User: The target is an alanine acetyltransferase from Alphaproteobacteria.

Target sequence: MIARQLTLEDCQAVADLETQLFDGRFDAADLRALLGKPAFYGAVLPAADKPTTIHAYCLAYITSMQADIIAIGTDKTKQGRGFGRIILQHLIDVTEQQNVAEITLEVAADNMPARRLYDSCGFHVSGVRKNYYYRGENRCDAVIMVRQCDSAFP

Starting minibinder: EEPEDEHVVTIPSRDDGRPVAVVVYRYDDDDGPYHEAYLLDDDGREINSMEVDARYGRARAVARIALLDD

Folding the sequences together gives this model.
């Protein structure tokens, strides 16, 4: 099971995961349009025996000096199996190949599973944004995390 | 009084190769948080702009306005 670049054929399956995980913040048409943008990068982790089934995905934009993670998601029925780590490591490898200096993301302060994953992959907290997200009728903080590239020039 | 978080990203234009800047401002006023995203040309002139849903973080706001760069 190997992560690969997101293609047009993946957009509906990824949009379905966006709905499951993030209330459909990007639909399939949005994803297809983003694939046409030079800075946009997407990746998927397909099922080994059914490539139309996507276990995990990531969305990012990558500029000359930095990448920002837009989203990382794992199918709710497949969580806890290391798939989020696989897709995140794929993105890290891509950014290193492109000599990107750092990767940045935002995550809810109370999303401890995601924060533990990012920490284990070399991300560290660089800032806090108070009351950044709505959680129902309440607000919660966002944490900004950054990973520096270990070797920008191999 | 209005909090301001600024995020600036320069991306290549799809159509003519000239870079465009995306600037995302975060406001958090009495009505709650929202983002205003701007797409700017290389002279700093506004190409497009939009308000982005408060549920979106800054990276999603960048992606949302990037969809308006034809």
């Amino acid at each position: 099971m190997i992560a690969r670049q997101l293609t047009l054929e993946d957009c509906q399956a990824v949009a379905d995961l966006e709905t499951q995980l993030f209330d459909g913040r990007f639909d399939a048409a949005d994803l297809r349009a983003l694939l046409g943008k030079p800075a946009f990068y997407g990746a998927v982790l397909p099922a080994a025996d059914k490539p139309t089934t996507i276990h995990a995905y990531c969305l990012a934009y990558i500029t000359s000096m930095q990448a920002d993670i837009i989203a990382i998601g794992t199918d709710k029925t497949k969580q806890g199996r290391g798939f989020g780590r696989i897709i995140l490591q794929h993105l890290i490898d891509v950014t290193e190949q492109q000599n990107v200096a750092e990767i940045t993301l935002e995550v809810a302060a109370d999303n401890m599973p995601a924060r533990r994953l990012y920490d284990s992959c070399g991300f560290h907290v660089s800032g806090v944004r108070k009351n950044y997200y709505y959680r129902g009728e309440n607000r919660c903080d966002a944490v900004i995390m950054v990973r520096q590239c270990d070797s920008a020039f191999p | 009084e209005e909090p301001e978080d600024e995020h600036v990203v320069t991306i290549p234009s799809r159509d003519d190769g000239r870079p465009v800047a995306v600037v995302v401002y975060r406001y958090d006023d009495d009505d709650g948080p929202y983002h205003e995203a701007y797409l700017l040309d290389d002279d700093g002139r506004e190409i497009n702009s939009m308000e982005v849903d408060a549920r979106y973080g800054r990276a999603r706001a960048v992606a949302r306005i990037a969809l308006l760069d034809d």

All structures and outcomes here are computed predictions, and none is a measurement of binding.

What does A59W/A66W do in the binder's helix?

Expert: This variant is disfavored by the calculation. A59 rests against the target's I70, and W59 extends to D68 and E106, while W66 adds packing on the target's K37, A39 and Y61. However, the binder's H7 and R55 each lose a hydrogen bond, and its R60 leaves I70. The large rings may gain their contacts by displacing others.

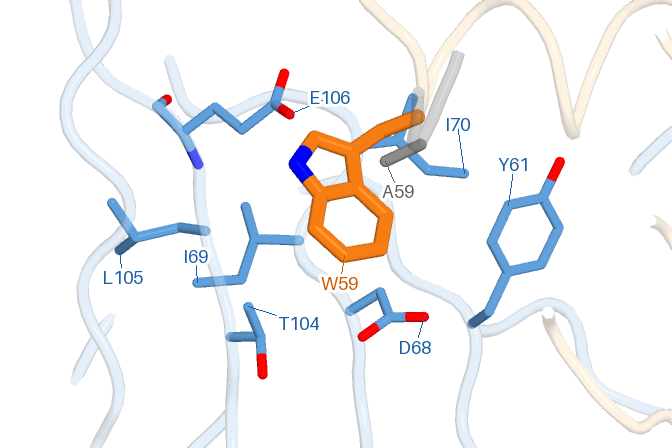
A59W beside target D68, I70 and E106, with the old side chain gray, the new one orange and target residues blue. These views use one predicted model apiece and draw its polar contacts as dashes; the text follows the consensus of the predictions, so the two can differ.

User: What about R60Y/V62T, in the same helix?

Expert: It underperforms the starting design in silico. Y60 keeps the arginine's packing on target R25 and F26 and removes a positive charge near R25, but gives up the salt bridge to target E18 and contact with I70. T62 still meets target Y61, though with a more polar side chain. Either change could be responsible.

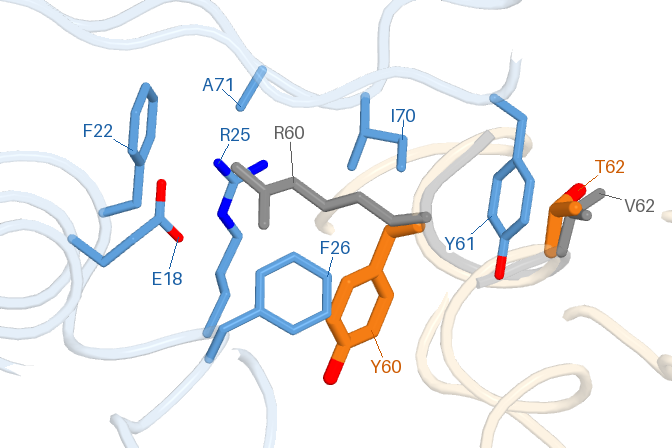
R60Y/V62T with target E18, R25, F26 and Y61.

User: How does V9Y/P12L/R26Y/R55E fare?

Expert: By the model, it is far less likely to bind, and no reliable complex emerges. In the starting design, V9 and P12 of the first strand lie against target Y61 and P38, R26 against target Y132, and R55 bonds through its backbone to target R25. Without new contacts to inspect, the cause stays open.

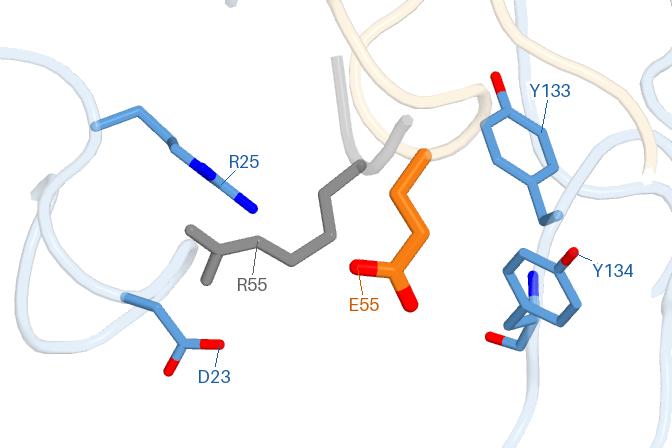
R55E with target D23, R25, Y133 and Y134.

User: And V9Y paired with R64T?

Expert: The calculation strongly disfavors it, again without settling on a placement. Threonine cannot reproduce R64's salt bridge to target D30, and tyrosine may be too bulky for valine's place against target Y61.

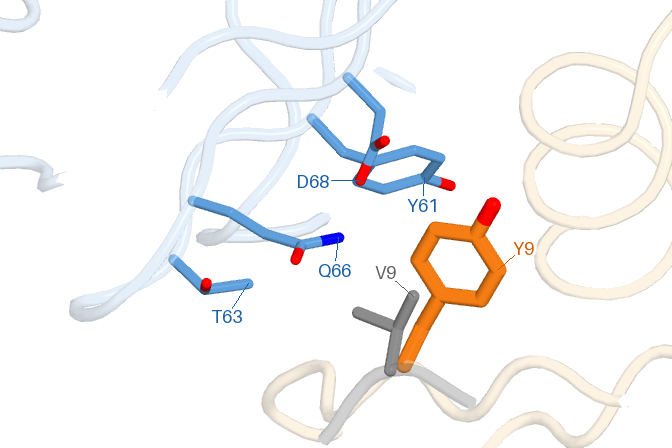
V9Y with target Y61, T63, Q66 and D68.

User: What happens with I11M/R60Y?

Expert: This is expected to be a stronger binder and becomes the best design so far. M11 packs on target A39, as isoleucine does. Y60 lies against target R25 and F26, where a neutral ring plausibly suits better than a second positive charge. The binder's Y56 shifts its hydrogen bond from the target backbone at R25 to F22. Since R60Y also appears in a weaker variant, its partner change seems to matter.

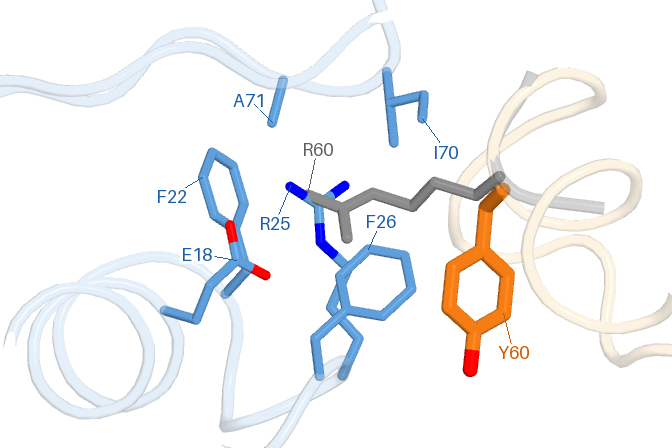
R60Y with target E18, F22, R25 and F26.

User: Building on that, what about M11F/R14A/H35F/V62I?

Expert: It falls far below the best design so far in silico. F11 and I62 keep their target partners, A39 and Y61, and F35 only grazes target Y132, like the histidine. A14 removes a positive charge near target K37, but the binder's A66 loses its backbone hydrogen bond to that lysine. These small shifts hardly explain so large a drop.

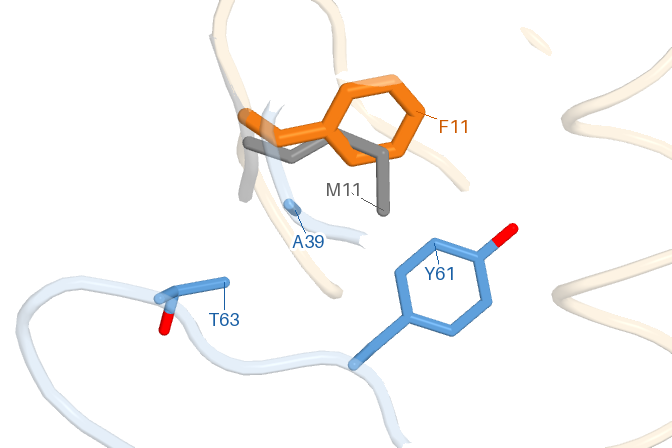
M11F with target A39, Y61 and T63.

User: How about D5E/R14A/R58Q/D69V?

Expert: The model rates it less likely to bind. E5 preserves the salt bridge to target R129, A14 packs on target P38, and V69 bonds through its backbone to target K37. In the helix, Q58 replaces a salt bridge to target E106 with a neutral hydrogen bond. That may be the cost, although the change is not isolated.

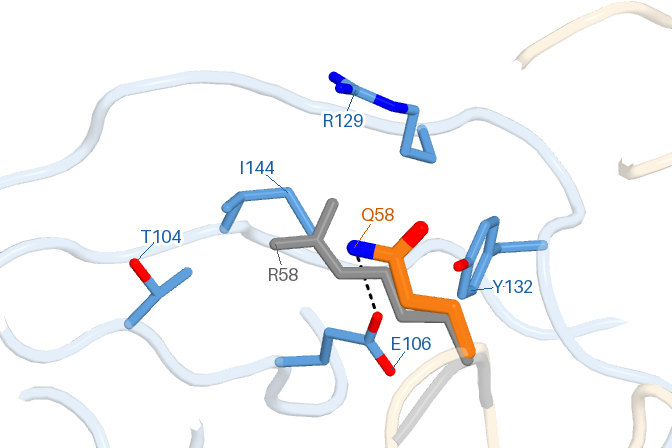
R58Q with target E106, R129 and Y132.

User: What does D5S/P33D/Y60F/R64Q do?

Expert: A much weaker binder is expected. F60 packs as tyrosine does, but S5 and Q64 lose the salt bridges to target R129 and D30. In the third strand, D33 gives up proline's packing on target Y134, and the binder's D28 loses its salt bridge to target R139. Losing so much charge pairing probably hurts.

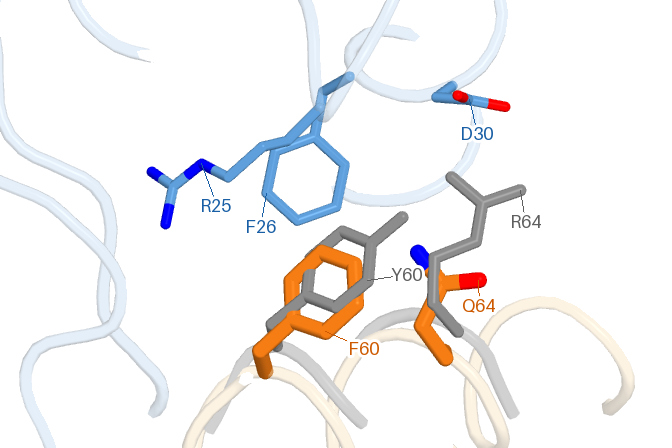
Y60F/R64Q with target R25, F26 and D30.

User: And R26Y/D53E, in the second strand and a loop?

Expert: The calculation favors it, so both changes are carried forward. R26 packs on target Y132 but sits near the like-charged R139. Y26 avoids that repulsion and packs on both Y132 and target R129. The binder's P33 and H35 also gain contacts with Y132, and its M11 reaches target F40. Neither residue at 53 holds a lasting contact, so tyrosine is the likelier contributor.

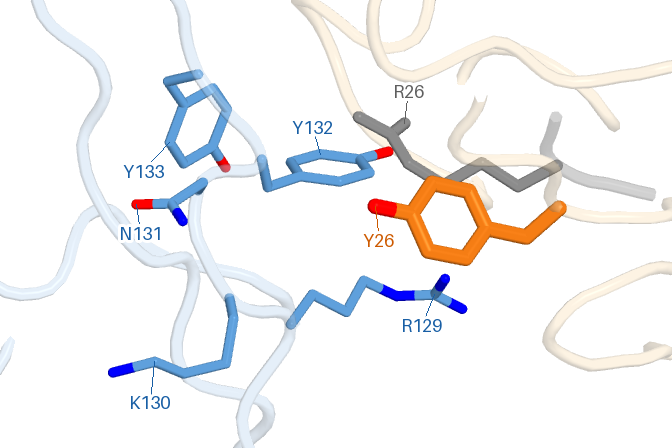
R26Y with target R129, N131 and Y132.

User: What comes of H7K/R55Y/A66L/D69V?

Expert: It underperforms the best design so far by a wide margin in silico. K7 trades histidine's hydrogen bonds to target Y61 and D68 for one to Q66 and a salt bridge to D68. Y55 exchanges a salt bridge to target D23 for packing on Y134, and V69 adds contact with target P38. L66 loses alanine's backbone bond to target K37 and its packing on F40, suggesting that leucine fits poorly there.

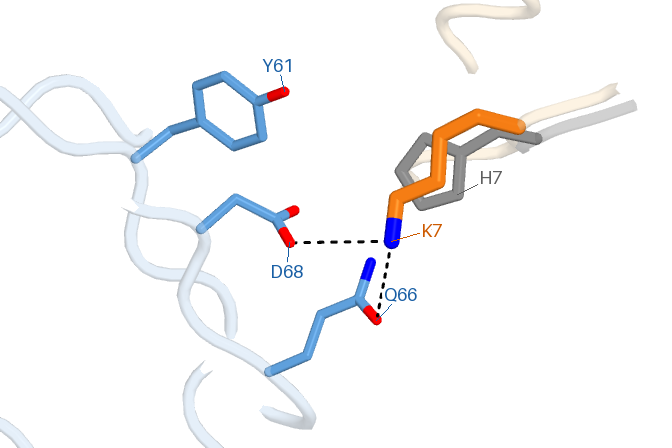
H7K with target Y61, Q66 and D68.

User: How does Y56K/Y60E turn out?

Expert: Binding is far less likely by the model, which finds no dependable arrangement of the two chains. Y56, in the loop before the helix, packs on target F22 and R25, while Y60 covers R25 and F26. Flexible charged side chains probably cannot replace two rings on this partly aromatic patch.

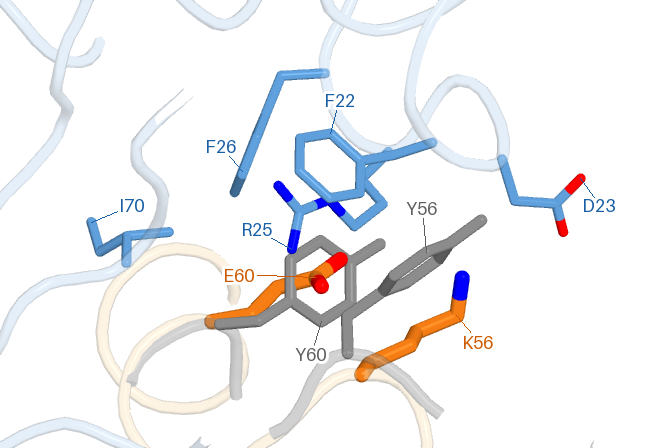
Y56K/Y60E with target F22, R25 and F26.

User: What about V9Y/D28Y/P33G/V62I?

Expert: This variant is heavily disfavored by the calculation. Y9 hydrogen-bonds to target Q66 and D68, and I62 also reaches D68, but the binder's H7 loses its bonds to Y61 and D68, perhaps through crowding. Y28 swaps the salt bridge to target R139 for contact with N131. G33 forfeits proline's packing on target Y132, Y134 and R139.

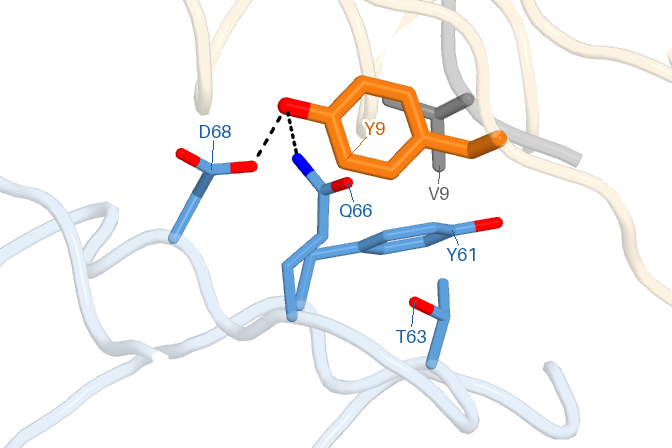
V9Y with target Y61, T63, Q66 and D68.

User: And D5S/G32N/P33A/R55K?

Expert: It is expected to be a far weaker binder, and its position on the target is unresolved. Serine cannot keep D5's salt bridge to target R129, and alanine offers less than proline to target Y132, Y134 and R139. G32 has only marginal contact, and lysine retains the charge that pairs R55 with target D23, so the other two changes look more suspect.

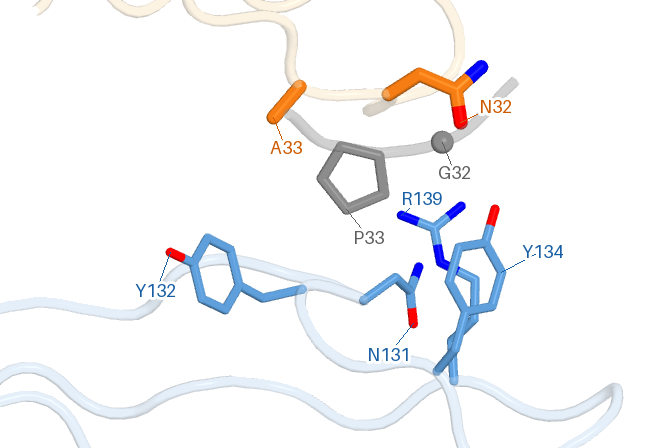
G32N/P33A, laid onto the earlier design's pose, with target Y132, Y134 and R139.

User: What does D5E/V8T/R14A/R55Q give?

Expert: It outperforms the best design so far in silico and takes its place. E5 keeps the salt bridge to target R129 and adds packing there. Q55 leaves target D23 to pack on Y133 and hydrogen-bond to the backbone of Y134, a role that suits an amide. T8 and A14 make little contact. D5E and R14A also occur in a weaker variant, which hints at Q55 without isolating it.

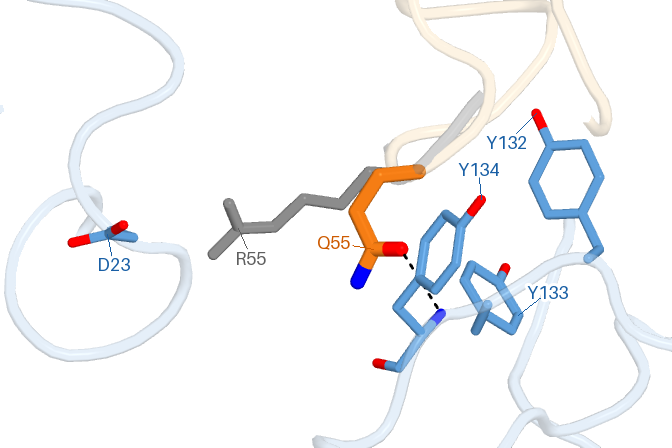
R55Q with target D23, Y133 and Y134.

User: What happens with Y26R/Q55R, restoring both arginines?

Expert: By the model, it is less likely to bind. R26 loses the ring's packing on target R129 and again sits near R139. R55 regains its salt bridge to target D23 but abandons Y133 and Y134. The binder's D28 also regains a salt bridge, to R139, so extra charge pairs do not guarantee a better prediction. The result supports Y26 and Q55 as a pair.

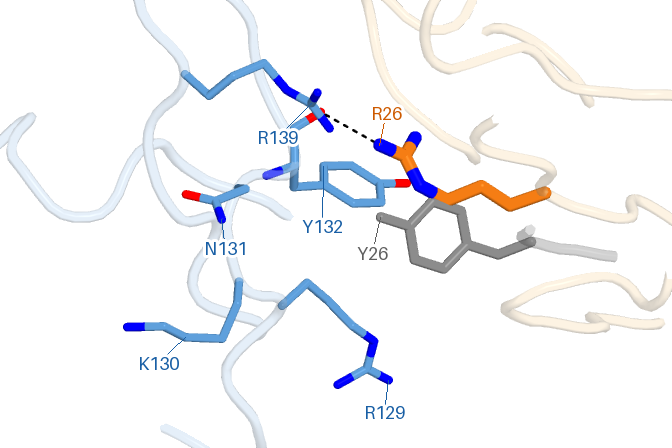
Y26R with target R129, Y132 and R139.

User: How does A63M/A66D fare in the helix?

Expert: The calculation disfavors it sharply and yields no trustworthy complex. A63 sits against target F26 and L34, and A66 against F40. Methionine may overfill the first site, while aspartate would put a charge against a hydrophobic ring.

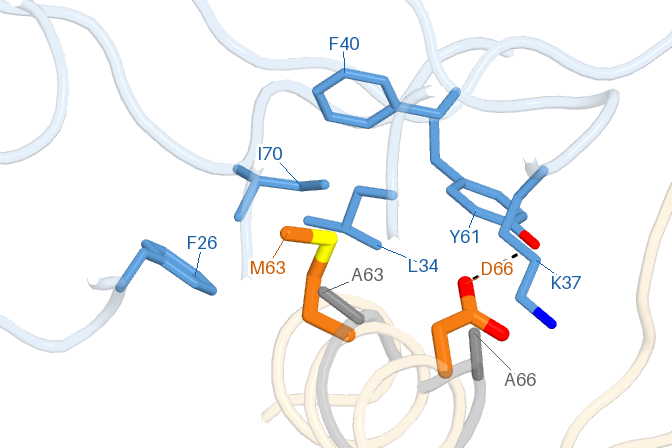
A63M/A66D with target F26, L34, K37 and F40.

User: Which design is best overall, and what does this target want?

Expert: The best carries D5E/V8T/I11M/R14A/R26Y/D53E/R55Q/R60Y. It is predicted to bind far better than the start, with a confidently modelled interface.

Final sequence: EEPEEEHTVTMPSADDGRPVAVVVYYYDDDDGPYHEAYLLDDDGREINSMEVEAQYGRAYAVARIALLDD

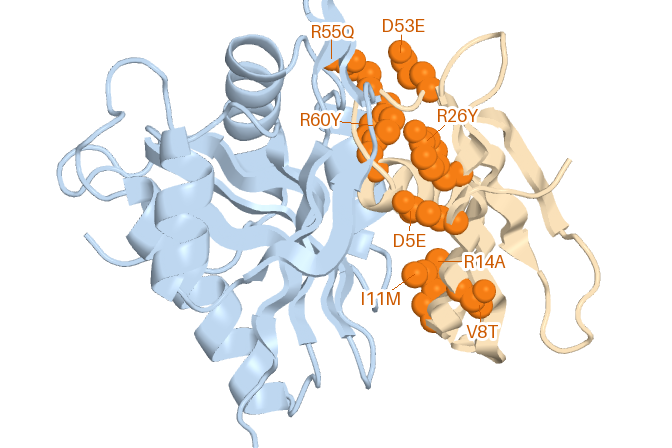
The whole final complex, with the target pale blue, the binder pale orange and side chains that differ from the start as orange spheres.

The predictions favor binder rings at 56 and 60 against the target's F22, R25 and F26 patch. Around target Y132 to Y134, they favor tyrosine at 26, proline at 33, histidine at 35 and glutamine at 55. The helix does best with alanines at 59, 63 and 66, valine at 62 and leucine at 67 facing largely hydrophobic target residues. On the first strand, H7 and V9 meet target Y61, and M11 covers A39 and F40. Charges are favored where they have partners: an acid at 5 for target R129, and arginines at 58 and 64 for target D68 or E106 and for D30.

The predictions argue against tyrosine at 9, larger residues at the helix alanines, replacing P33, charges at both 56 and 60, and removing the charge at 5, 58 or 64. Because every variant combines changes, these preferences are inferences from groups of changes.